The target was the Type ISP restriction-modification enzyme LLaBIII C-terminal specificity domain-containing protein, from bacteria.

Target sequence: MLKIFLYFYPEEPDYNSNDTVETNQFYPKDILDYIYAVLHSPTYRETYKEFLKIDFPRVPYPNDQDTFWQLVNLGGELRHIHLLESPKVEKYITQYPIAGDNVVGKLKYENGKVFINETQYFDNVPQVAWEFYIGGYQPAQKWLKDRKDRTLGFEDILHYQKIIVALTETDRLMKEIDKIEIER

Starting nanobody, numbered sequentially along the chain: QVQLQESGGGLVQAGGSLRLSCTTSGFNIKYYWMSWFRQAPGEEREFVGAILSVLEITDYADSVKGRFTISRDNAKNTFYLQMNSLKTEDTAVYYCAKNFFMRGYRLAEYVNYWGQGTQVTVSS

Predicted complex (target, then binder):
Amino acid sequence: MLKIFLYFYPEEPDYNSNDTVETNQFYPKDILDYIYAVLHSPTYRETYKEFLKIDFPRVPYPNDQDTFWQLVNLGGELRHIHLLESPKVEKYITQYPIAGDNVVGKLKYENGKVFINETQYFDNVPQVAWEFYIGGYQPAQKWLKDRKDRTLGFEDILHYQKIIVALTETDRLMKEIDKIEIER
Amino acid sequence: QVQLQESGGGLVQAGGSLRLSCTTSGFNIKYYWMSWFRQAPGEEREFVGAILSVLEITDYADSVKGRFTISRDNAKNTFYLQMNSLKTEDTAVYYCAKNFFMRGYRLAEYVNYWGQGTQVTVSS
């Protein structure tokens, strides 16, 4: 796989007559970020869903260098978000407004509120984040379900707010990836 | 063909403001790191700031942070440098640039394409 990508990515010509030819180099991480972006394309997933059930994923070659680097940028940000390393995950879009015992009971999603018990909730949780699937698993719901009858600490509350940002941004970036034309 | 063209340079008094434009063609600026660099006589090109619109990220050199703002109009394939509270040390030729890699957008050697430059002169 790596050799195939290297074969199809010639060095970009220097149209500005400067010394940036060396900046056309790429590293194995760039190829991984490209692949990561392609695997998050909704159109790719739908087109190849039967093949993905049976065999190793086939990653189409980009139709040019610009497509490659656009997808590297998007895949790299997805990777940073999923590792909770992106500064964006610390810019919370949710609130946790009600003081209480922080004990997780029955969960309910209503009008952007994720109730963890009868009175306490996370507010401004986008529906796309609450319902987001990774395979058969919904991270925003499962993280709380696994903590049933437990008390959320301050760090747990912040962590959940990071998860919601990460899922919301993942949804947005997957749609951006789908706008980039990929060819085989 | 990738083309970049700066405009909006000129003479301005210290404390004043100036807005530079970079009009581009041949690519969609939304998906690339787009940078501003500047070069004073006898100096190397210095990073000023950058934007990656699709990721909603901006970054600025410490020397201009809080005074300069990068924005864009993706429909016009144009991005801007708003320069406020200008100082005499901001005097330089300003270049817009298309970066080839996500990493290294602060480094002139990683610039893929340059504009021709526009002069900004800040008088005391």

All structures and binding outcomes described here were computed, not measured.

The first variant, K30R+Y32K+V54Y, was far less likely to bind than the starting nanobody, by the model. In the parent's CDR1, K30 formed a salt bridge with target E176 and Y32 hydrogen-bonded to target D66 and Q70, while V54 in CDR2 rested against target L74 and E176. Tyrosine may have been too bulky for the valine's place, but the variant could not be positioned reliably, and no single mutation could be blamed.

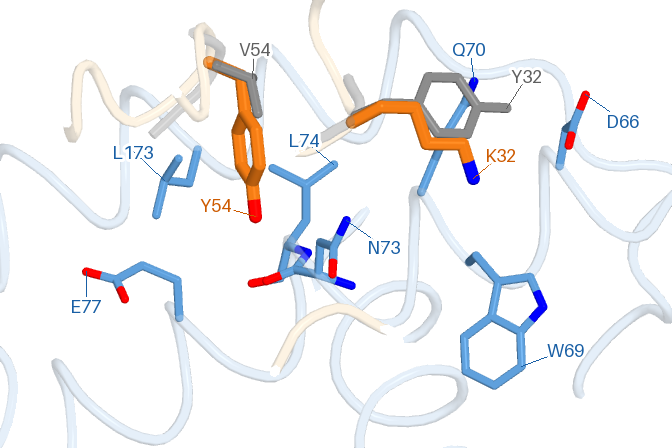
V54Y and Y32K overlaid on the parent's pose near target D66, Q70 and L74, with old side chains gray, new ones orange and target residues blue. Throughout, dashed lines are the polar contacts of just the one model drawn; a bond that most other predictions lack is treated as absent in the text.

Y32F left the predicted likelihood of binding about the same. Phenylalanine still lay against target D66 but lost the hydrogen bonds to D66 and Q70, suggesting that the hydroxyl added little in this pose. The parent sequence was kept.

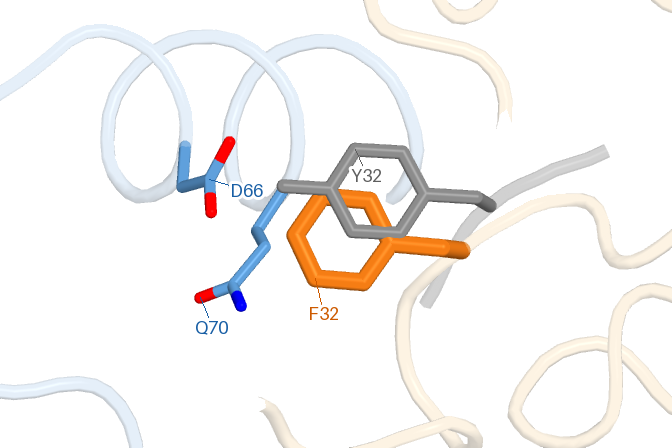
Y32F beside target D66 and Q70.

With Y32R+V54Y+N112F, modelled binding became far less likely. Binder N112 had made no steady contact, and no dependable pose emerged for the variant. As in the first variant, a positive side chain replaced the ring at 32 and tyrosine replaced the compact valine at 54, casting suspicion on either change or both.

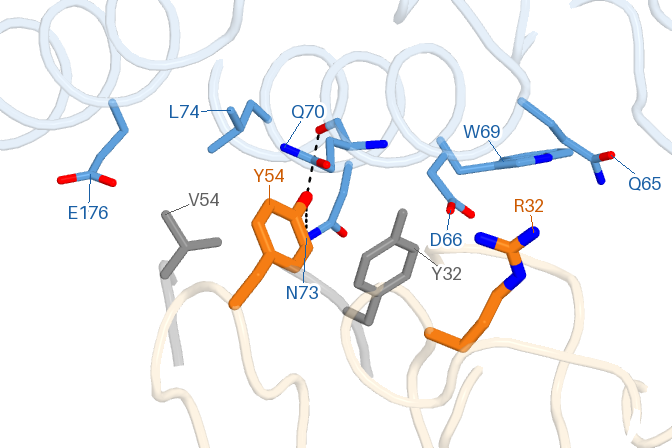
Y32R and V54Y with target D66, Q70, L74 and E176.

Y31T+F100N+F101G was more likely to bind, by the model, and became the parent sequence. T31 gave up the tyrosine's contacts with target E176 and I180 but hydrogen-bonded to Q70. In CDR3, both phenylalanines had leaned on target W69; now N100 hydrogen-bonded to target Q65, and G101 only grazed the surface. The nanobody shifted, bringing its M102 and Y110 against target N24. Shedding bulky rings may have let the loop settle, though the mutations were not tested separately.

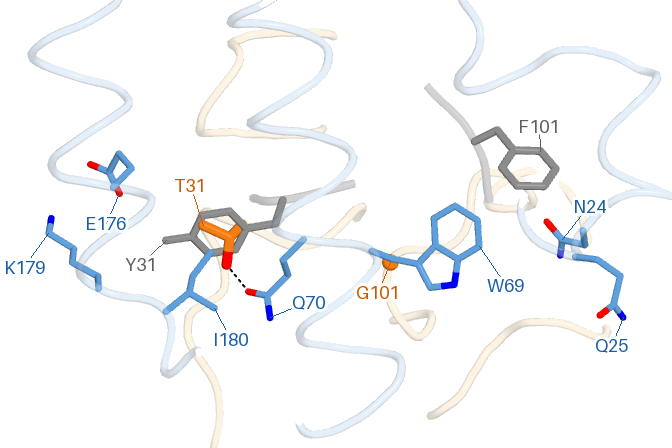
Y31T and F101G among target W69, Q70, E176 and I180.

The model rated M102L+R103Q far less likely to bind. In the parent, M102 touched target N24 and W69, while R103 lay against target Y27 and paired with D30. Neutral glutamine cannot form that salt bridge, a plausible cost, although no trustworthy pose was available to separate it from the effect of the branched leucine.

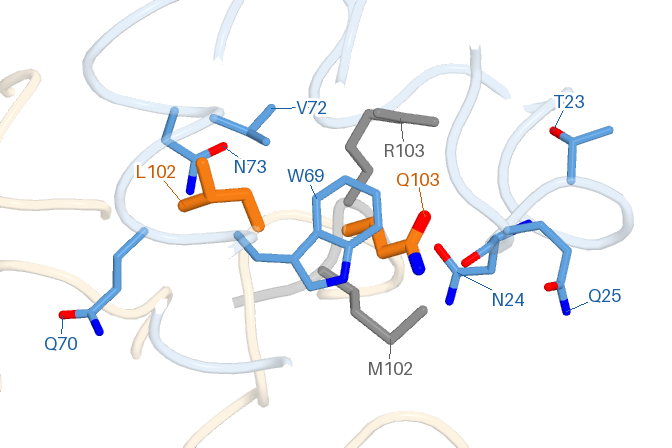
M102L and R103Q overlaid on the parent's pose near target N24, Q25 and W69.

K30P+Y105L also made binding far less likely in the prediction, and left the pose unresolved. Binder K30 had rested on target E176 and paired with its charge, whereas binder Y105 had no stable partner. Proline removes the charge and constrains the backbone, either of which could have disturbed CDR1.

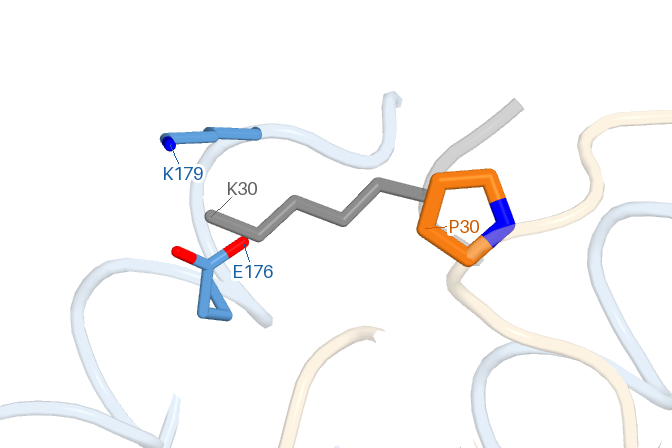
K30P beside target E176 and K179.

K30R+N100Y+Y110G was less likely to bind, according to the model. In a shifted pose, R30 kept the salt bridge to target E176 but lay near the positive charge of target R172 as well as K179. Y100 traded the hydrogen bond to target Q65 for packing against T23 and W69, and G110 lost the contact with target N24. Any of these changes could have contributed.

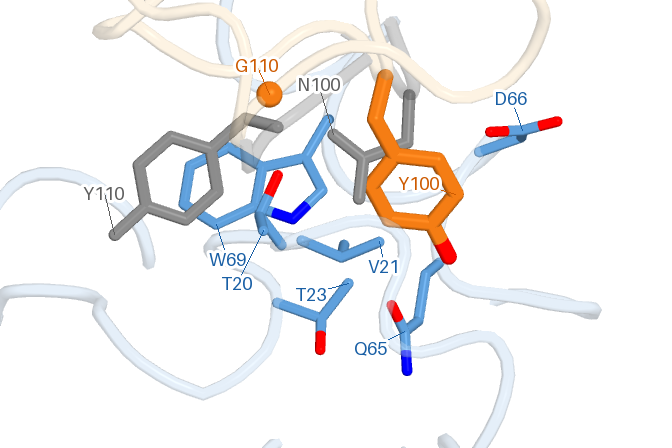
N100Y and Y110G near target T23, Q65 and W69, with the parent overlaid on the new pose.

For N100R+R106T, the computed likelihood of binding fell sharply. A long, charged arginine replaced the small amide that had bonded to target Q65, and binder R106 had held no steady contact. Without a reliable structure for the variant, the contacts did not settle the cause.

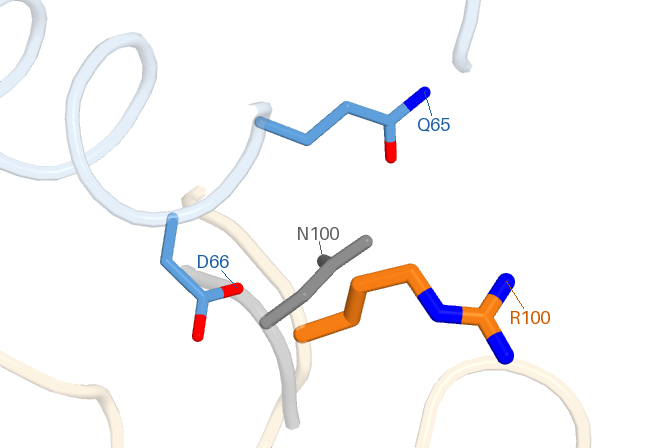
N100R overlaid on the parent's pose beside target Q65 and D66.

L55D+N100D was far less likely to bind, by the model. Binder L55 had packed against target E77, with its backbone bonded to target K88. No convincing pose was found, but aspartate at 55 would put a negative charge beside that glutamate, and aspartate at 100 another near target D66, so repulsion was a reasonable inference.

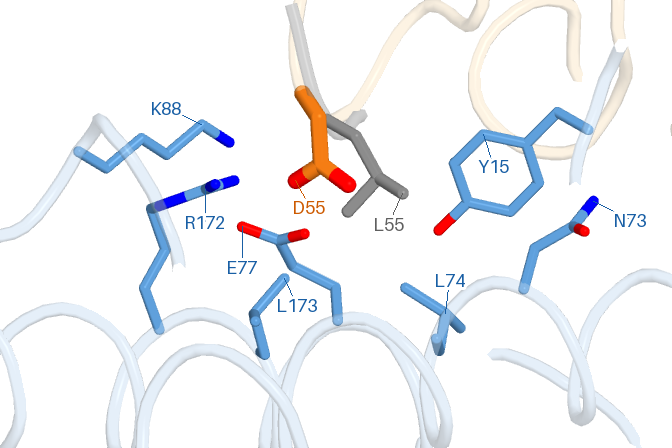
L55D overlaid on the parent's pose near target E77, K88 and L173.

M102R made the nanobody more likely to bind in the model and was carried forward. Methionine had touched target N24 and W69. As the pose shifted, arginine packed against target W69 and V72 and formed salt bridges with D30 and D33. Its long hydrocarbon stem and charged tip apparently suited this nonpolar patch bordered by acids, despite the nearby positive charge of target R79.

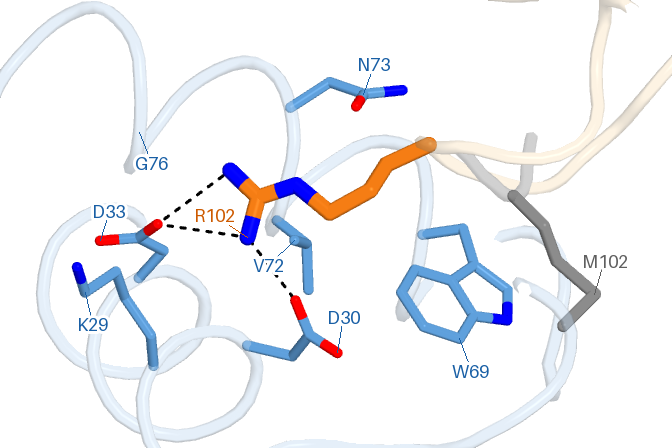
M102R among target D30, D33, W69 and V72, with the parent overlaid on the new pose.

I29F+R102M came out far less likely to bind, with no dependable predicted pose. Restoring methionine removed the salt bridges to target D30 and D33, yet earlier parents had docked with methionine there. Binder I29 had no steady target contact, so the larger phenylalanine may have added a cost by distorting CDR1 from within.

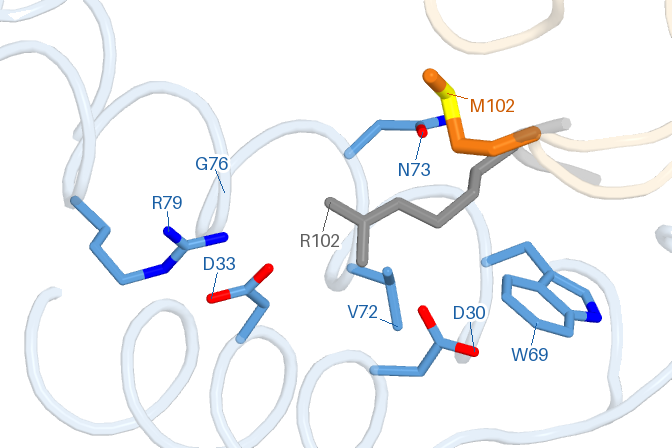
R102M overlaid on the parent's pose near target D30, D33 and W69.

After V54I+R102N+R103S, binding was again far less likely, by the model. Both binder arginines had paired with target D30, and R103 had also met target Y27 and the backbone of Q25. Short, neutral replacements probably forfeited these interactions. Isoleucine might also have crowded the valine's site at target L74 and E176, but the pose was too uncertain to tell.

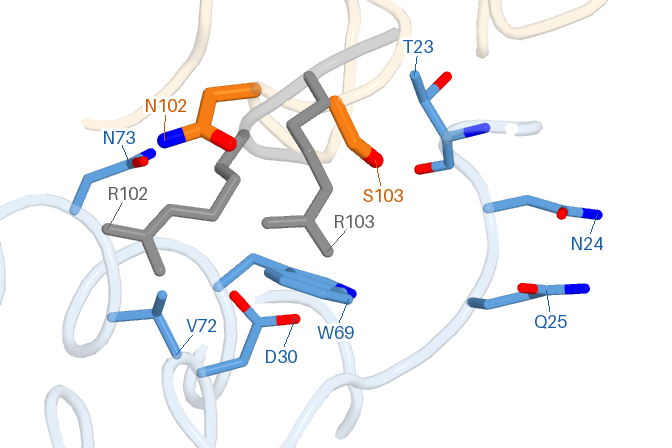
R102N and R103S overlaid on the parent's pose near target Q25, D30 and W69.

T31Y+W33P was predicted to be more likely to bind and became the parent sequence. Threonine had reached only target Q70. The restored tyrosine lay against target Q70, L74 and I180 and hydrogen-bonded to E176, while its backbone bonded to target N73. Binder position 33 merely brushed N73 before and after, so any effect of proline may have come through loop shape. The pose moved: binder Y32 exchanged its hydrogen bond to target Q70 for bonds to D66 and packing against W69, while binder L52 and V54 lost contacts with target N73 and R172, respectively.

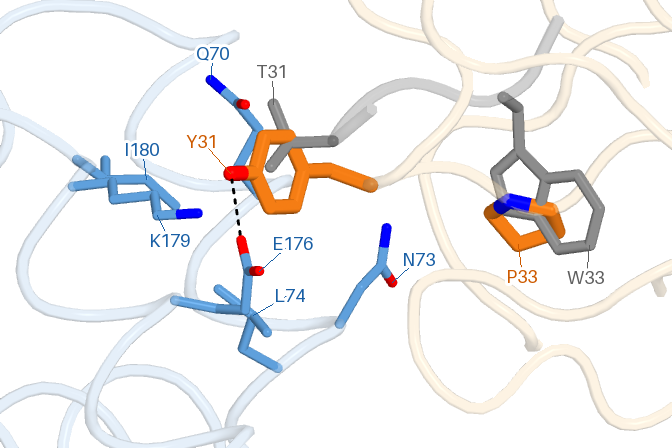
T31Y and W33P with target Q70, N73, L74, E176 and I180.

The model judged L55K+R103S+Y110L far less likely to bind and could not place it with confidence. Binder L55 had nestled among target E77, I81, E169 and L173. Lysine might have complemented the glutamates, but probably suited the nonpolar residues poorly. Serine at 103 could not keep the salt bridge to target D30, while binder Y110 had only skimmed target T23.

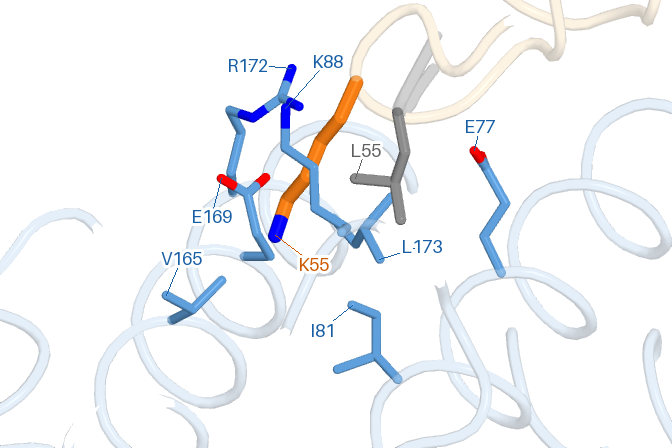
L55K overlaid on the parent's pose among target E77, I81, E169 and L173.

N100Y alone made predicted binding less likely. Asparagine had hydrogen-bonded to target N24 and the backbone of T23, touched W69, and bonded through its own backbone to target N73. Tyrosine packed against T23, N24 and W69 without those bonds, and binder Y32 lost its contact with W69. Despite contacts gained elsewhere, the site appeared to prefer a small polar side chain to a ring.

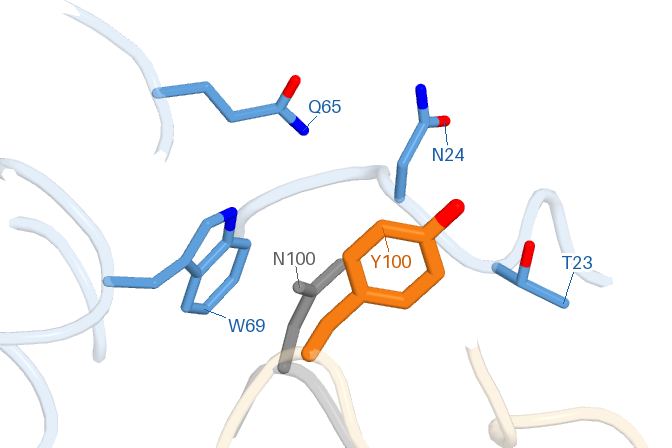
N100Y beside target T23, N24, Q65 and W69.

The best design overall carried W33P+F100N+F101G+M102R. By the model, it was far more likely to bind than the starting nanobody, and its interface was predicted with confidence.

Final sequence: QVQLQESGGGLVQAGGSLRLSCTTSGFNIKYYPMSWFRQAPGEEREFVGAILSVLEITDYADSVKGRFTISRDNAKNTFYLQMNSLKTEDTAVYYCAKNNGRRGYRLAEYVNYWGQGTQVTVSS

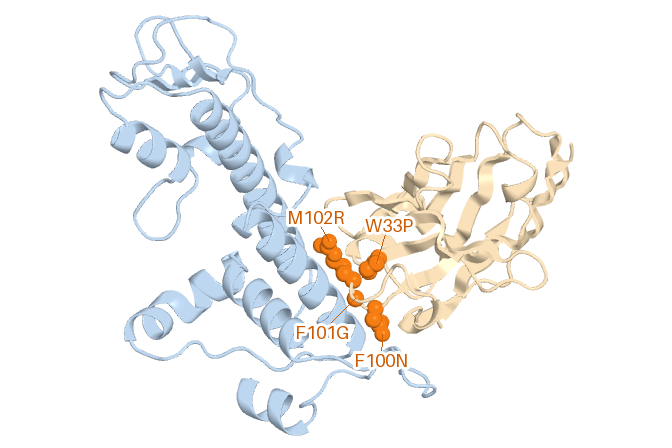
The final complex, with the target pale blue, the binder pale orange and side chains that differ from the start as orange spheres.

The predictions favored a binder that engaged this target with all three loops. In CDR1, that meant a positive residue at 30 for target E176, tyrosine at 31 reaching target L74 and I180, and an aromatic ring at 32 against target D66. In CDR2, nonpolar V54 and L55 covered the helical surface around target L74, I81 and L173. In CDR3, single mutations gave the clearest evidence, supporting asparagine at 100 and arginine at 102, although R102 ended up hydrogen-bonded to target H80 instead of its earlier acidic partners. Binder R103 retained the contacts with target Y27 and D30.

The predictions disfavored tyrosine at binder position 100. Less certainly, because the mutations came in combinations, they also argued against proline at 30, charge at 32, 55 or 100, extra bulk at 29 or 54, and loss of the arginine at 103.